Client: The target is a tetratricopeptide repeat protein: MSPFDPLLFKMLGTRALAHARLGHFDEAAEWAVKAAARLNAYANILAIAAHCLALAGRQREASAYTLTIHAMLPDYRTTDFLDAFRFTKEVEVMFRSLSGQIGMA

The starting design is an 86-residue minibinder: SEKLEKLISLIIDAVRVFKALIKEWFKKNKIKKLSKEEFEEIIERFIEVLADVYSDDEDEGGSFSKKELKKLIKKEAIKRLKSFIQ

The two are predicted to dock like this:
């Protein structure tokens, strides 16, 4: 096992967002949920899952991730997600449009 | 070309996401820098993951071969992630 195996699990989140950019929303949600299934998933990883699930139309699941995030960080919002990852403007607008429906406005 | 510019934009976004996740991991584990060997391993794995995603989108004969995709991804990744090297 590579000593960087824990970093390689972070690639699941990156893979999810790459699929989202291509319009592969079901694939994006699949990879994002796998990334978020890690025992000590960070809020930013959980936020990838919330936003990708919303893109795939899986709004109940997305909102459940929001509740999990808010248990740790009650004030976490889509703007924190966008600040963490520094997307291009096109992608930023896409995710900001989802913020209301997933409880992160 | 328009296709090339779009592909570069997609690659840049993916690299930014990966960079943010690495920074988060560094902070949690109190890591400041990577050796050259560690960096090369991480970059090669990132290149393979991203090339697989983009080659699947162009399965029937897209504009770019997987080899061309890997070169583009490597260029953008090294440019933006080399600050992690000791």

Where do they meet?

Consultant: Binder helices 1 and 2 lie across a mostly helical site. The target offers hydrophobic side chains, including F4, L7, M11, L22, I45 and F85, among positively charged K10, R15, R21 and R86. Every structure, gain, loss and tie here is computed rather than measured.

Client: Call the best design so far the template. In the first round, would you keep V53K or drop it?

Consultant: Drop it; predicted binding suffers. Binder V53 rests against target R15, A18 and H19, whereas the lysine finds no stable contact and the binder sits differently. A positive charge probably fits poorly beside target R15.

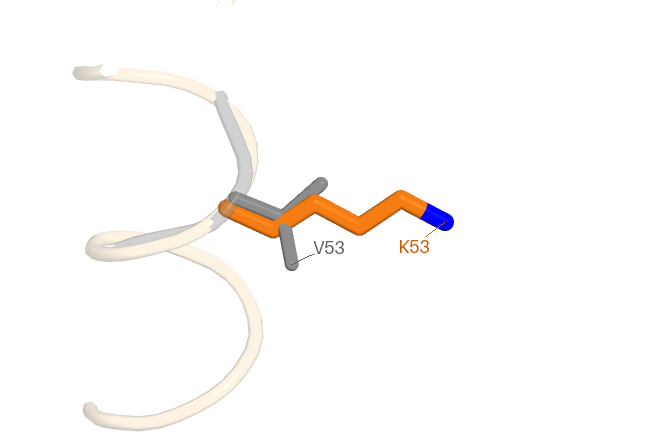
V53K, with the old binder overlaid on the new pose; old side chains are gray, new ones orange and target residues blue, though none is near enough to appear here. Dashes in these pictures mark polar contacts in a single prediction; only those that persist from model to model count as bonds in the text.

Client: Should L21F be avoided?

Consultant: No, it greatly boosts predicted binding and enters the template. Both side chains touch target K10, I45 and F85, so the aromatic ring may simply fill that pocket better. Elsewhere, binder F18 reaches target L7, and binder E24 forms a salt bridge with target K10.

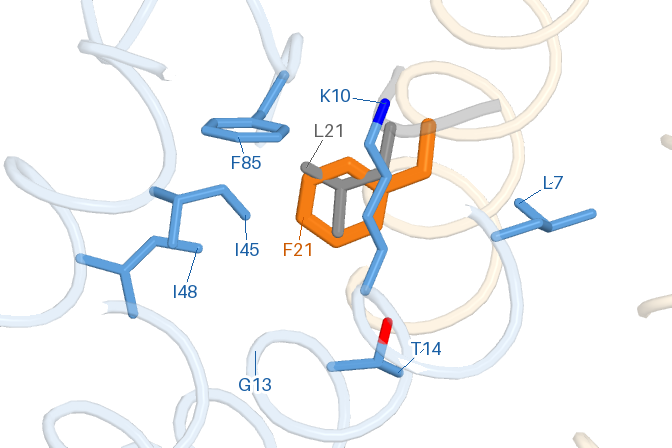
L21F among target K10, I45, I48 and F85.

Client: Would L50V bind any differently from that template?

Consultant: Yes, far more weakly in the prediction. Binder L50 only grazes target T14 and A18. Valine grazes T14 alone, while binder Y54 picks up target A18. Such small contact changes don't explain so large a loss.

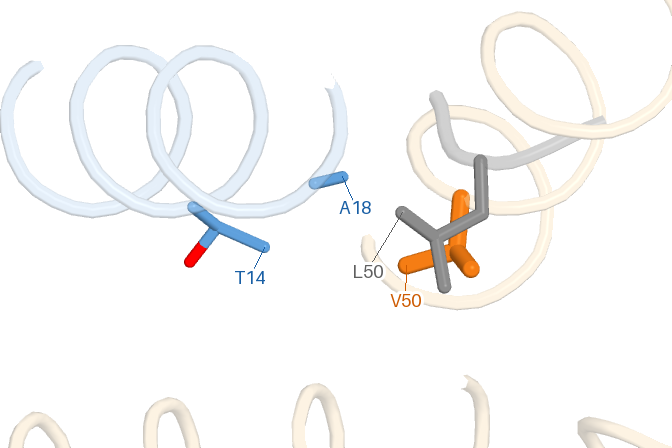
L50V beside target T14 and A18.

Client: Suppose R45A were present. Would the binder be poorer?

Consultant: Yes, it is predicted to be much poorer. Binder R45 lies against target L8 and M11, but alanine reaches only M11. Arginine's long hydrocarbon stem likely covers hydrophobic surface that a methyl group cannot.

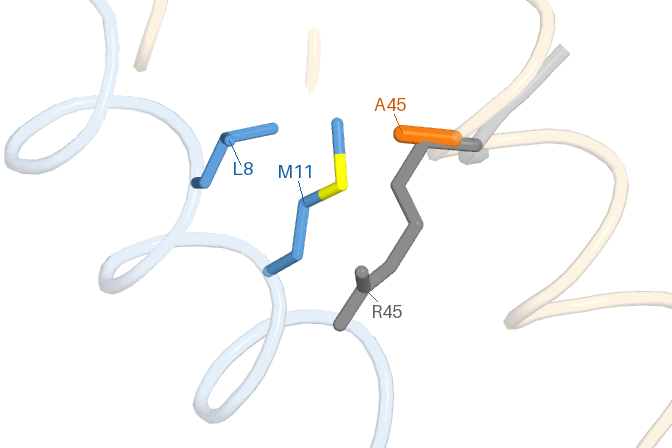
R45A beside target L8 and M11.

Client: Should I prioritize F21W when choosing which binders to make?

Consultant: Yes; modelled binding rises, and this becomes the template. Tryptophan keeps target K10, I45 and F85 and adds G13, T14 and I48, suggesting that its double ring fills the pocket more completely. The gain comes even though binder D13 loses its salt bridge to target R21 and its hydrogen bond to target T88.

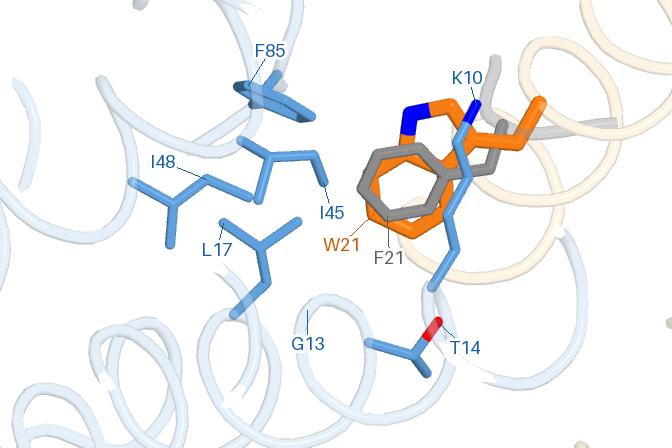
F21W among target K10, G13, T14, I45, I48 and F85.

Client: Would you keep or drop W21F together with S65T?

Consultant: Drop the pair; computed binding suffers badly. Phenylalanine gives up target G13, T14 and I48. Binder position 65, in a loop, has no lasting target contact as serine or threonine. The smaller ring is the likelier cause, though this round doesn't separate the edits.

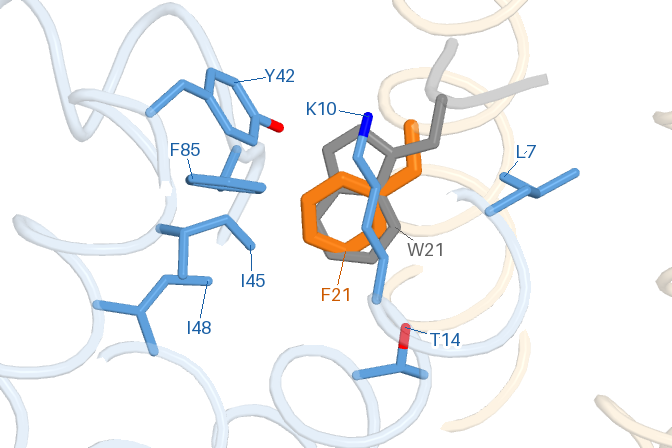
W21F among target K10, T14, I45, I48 and F85.

Client: Should V49T be avoided?

Consultant: Not necessarily; it's predicted to be about neutral, so the template stays. On binder helix 2, either residue touches target T14 and R15. Threonine has nearly valine's branched shape, which may be why its hydroxyl is tolerated.

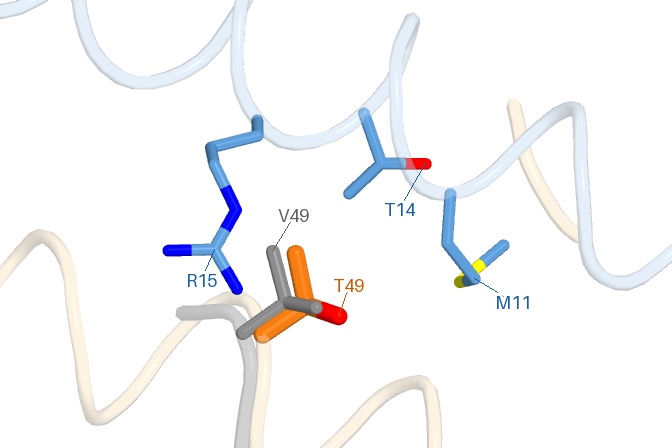
V49T beside target M11, T14 and R15.

Client: Would L10K change how well the binder holds the target?

Consultant: Yes, its expected hold is far weaker. Binder L10, on helix 1, leans against target R21. The lysine variant can't be placed reliably, so its contacts are unknown, but repulsion from that arginine is a plausible cause.

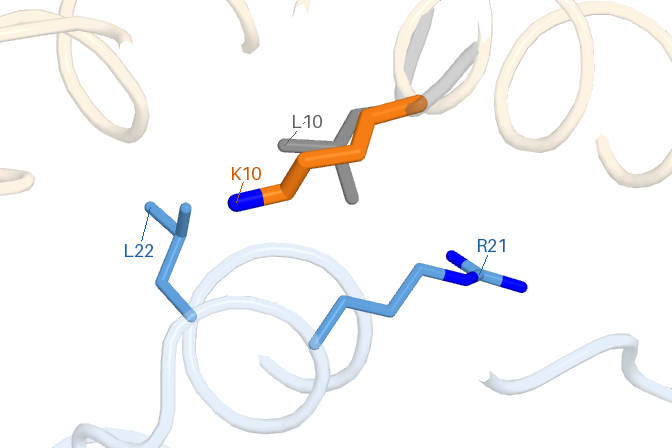
L10K overlaid on the earlier design's pose, beside target R21 and L22.

Client: Suppose the template carried V49K. Would it be a poorer binder?

Consultant: Yes, a far poorer one by prediction. Binder V49 sits against target T14 and R15, and with lysine no trustworthy arrangement emerges. Since threonine is tolerated, the trouble is probably lysine's length, its charge near target R15, or both.

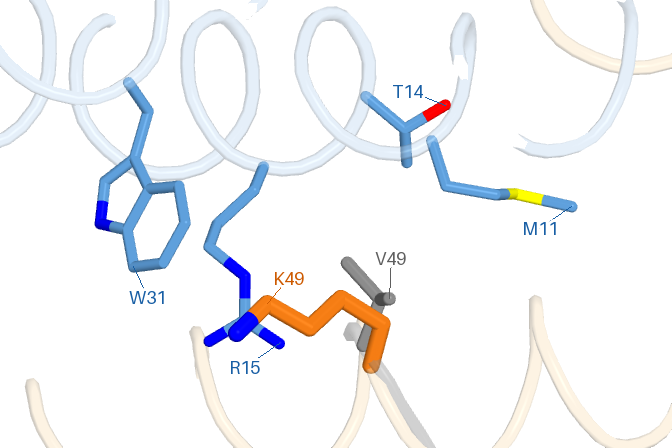
V49K overlaid on the earlier design's pose, beside target M11, T14, R15 and W31.

Client: Does W21H deserve priority?

Consultant: No; predicted binding falls sharply. Histidine retains target K10, I45 and F85 but not G13, T14 or I48. The salt bridge from binder E24 to target K10 also goes, as does the hydrogen bond from binder K28 to target Y42. A small, polar ring seems a poor match for this largely hydrophobic pocket.

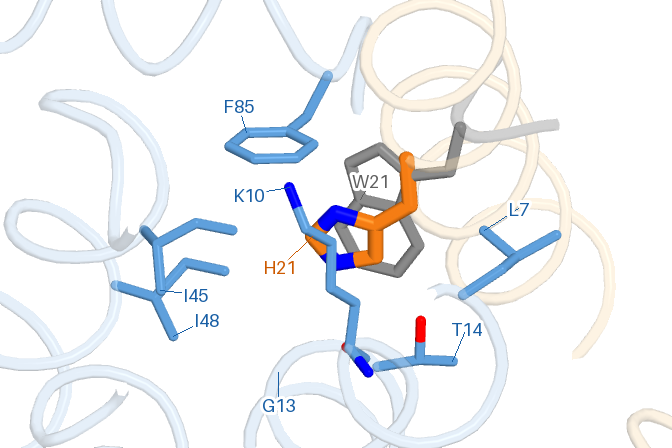
W21H among target K10, G13, T14, I45, I48 and F85.

Client: And W21Q with V49A: keep or drop?

Consultant: Drop them; modelled binding is much worse. Glutamine merely brushes target K10, T14, I45 and F85, where tryptophan fits closely. Alanine keeps target R15 and trades T14 for M11. Both edits remove hydrophobic bulk, and either could contribute.

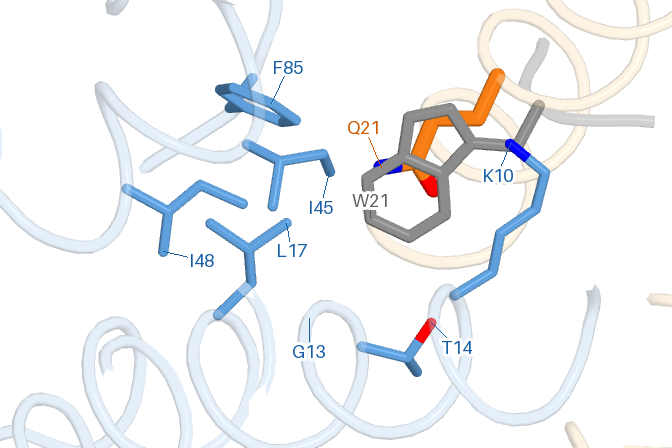
W21Q among target K10, T14, I45 and F85.

Client: Should W25I with E60F be avoided?

Consultant: No, the pair improves predicted binding, and both edits join the template. Binder position 25 still touches target F4 and L7, and position 60, on helix 3, still touches target L22. Binder F26 now meets target F4, and binder N29 and I31 reach target P3, while binder E38 and F46 lose target F4 and M11, respectively. The smaller isoleucine may let helix 1 settle against the target's loop, and phenylalanine may suit a leucine neighbor better than glutamate does. Neither edit can be credited alone.

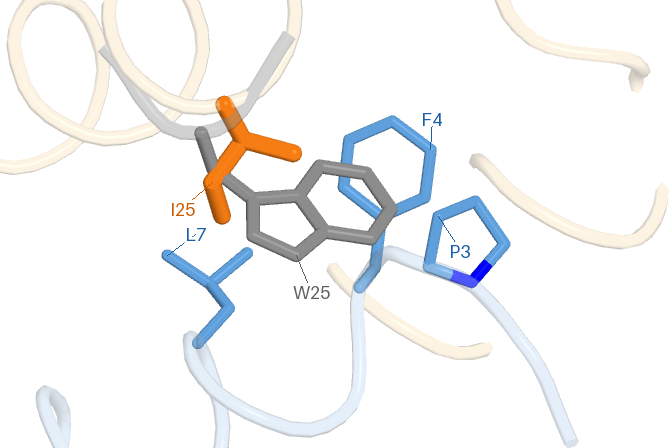
W25I beside target P3, F4 and L7.

Client: Would W21F plus V49T bind any differently from this template?

Consultant: Yes, much more weakly, as computed. Phenylalanine loses target G13 and I48, while threonine keeps target R15 but loses M11 and T14. V49T alone is neutral on the earlier template, which points toward the ring change, though threonine could matter more here.

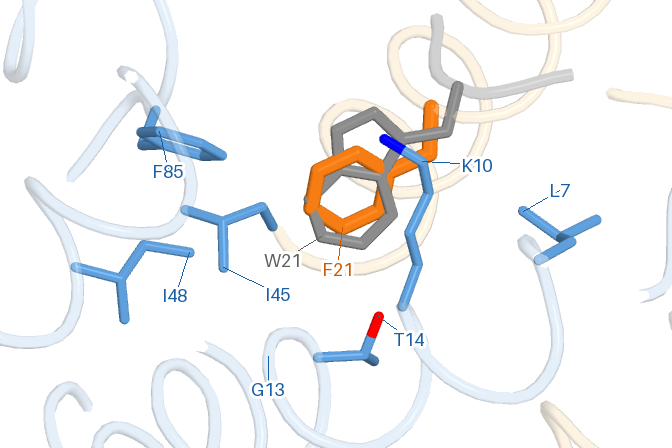
W21F among target K10, G13, I45, I48 and F85.

Client: Suppose K19R and W21F were both present. Would binding be poorer?

Consultant: Yes, far poorer in the prediction. Binder position 19 makes no steady contact with the target either way, and phenylalanine again lets go of target G13 and I48. Binder V49 and L50 also come away from target T14.

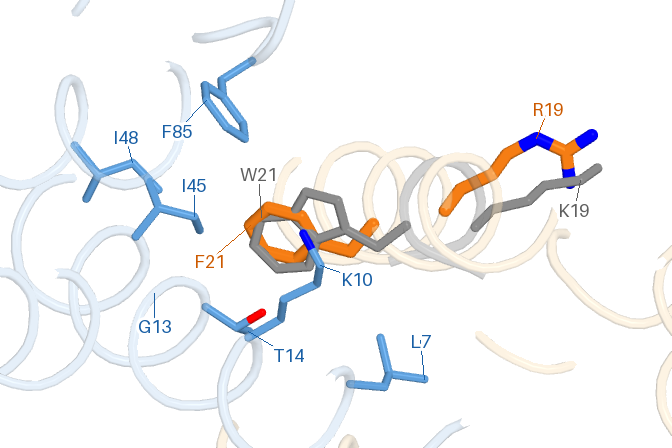
W21F and K19R, with target K10, G13, T14, I45, I48 and F85.

Client: Should I prioritize R16H?

Consultant: There's no particular reason to; expected binding is about unchanged, and the template keeps R16. Both residues touch target R86. Histidine removes a close pairing of positive charges, and binder D13 gains a salt bridge to target R86, but binder W21 loses target G13. These shifts may cancel, or each may matter little.

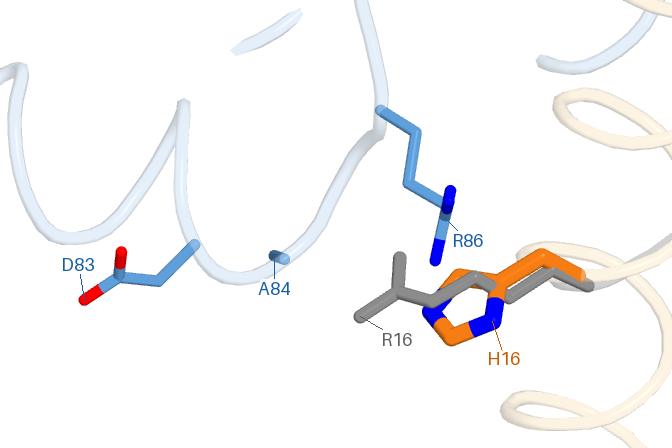
R16H beside target D83, A84 and R86.

Client: Would you keep or drop K19R by itself?

Consultant: Either way; predicted binding hardly shifts, so the template stands. Neither lysine nor arginine engages the target steadily. That suggests W21F causes the loss when the two edits are combined.

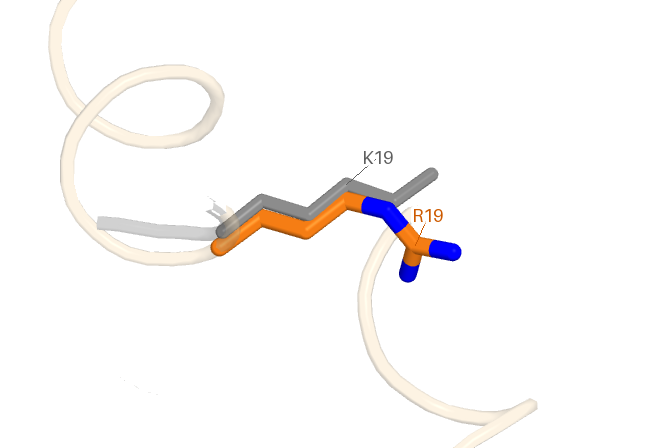
K19R, with no target residue near enough to be drawn.

Client: Which design comes out best overall?

Consultant: The one carrying L21W, W25I and E60F. It is predicted to bind far better than the start, with a confidently modelled interface: SEKLEKLISLIIDAVRVFKAWIKEIFKKNKIKKLSKEEFEEIIERFIEVLADVYSDDEDFGGSFSKKELKKLIKKEAIKRLKSFIQ

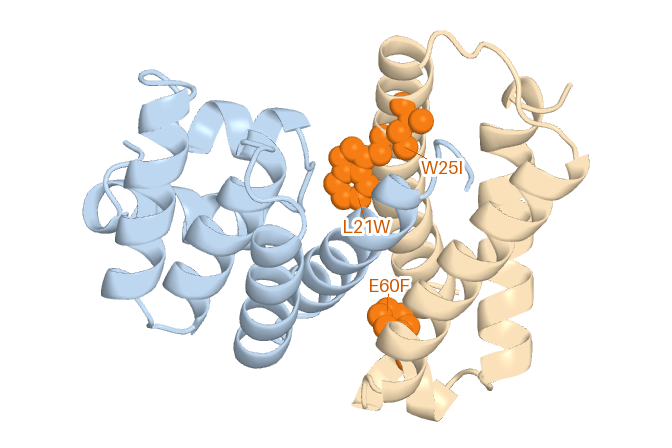
The final complex, with the target pale blue, the binder pale orange and the side chains that differ from the start as orange spheres.

Client: So what does this target want from a binder?

Consultant: Above all, the predictions favor a large hydrophobic ring at binder position 21, in the pocket formed by target K10, G13, I45, I48 and F85. Tryptophan beats phenylalanine, which beats leucine.

They also favor hydrophobic cover at both ends of the site, with binder I25 against target F4 and L7 and binder F60 against target L22, although those edits are supported only as a pair. Along binder helix 2, they prefer long R45 over target L8 and M11, compact valine or threonine at 49, leucine at 50 and valine at 53. Binder positions 16 and 19 tolerate the edits tried.

They disfavor shortening binder R45 or L50, and putting a smaller or more polar residue in place of W21. They also disfavor lysine at binder positions 10, 49 and 53, where the template lays uncharged side chains against target R21 or R15.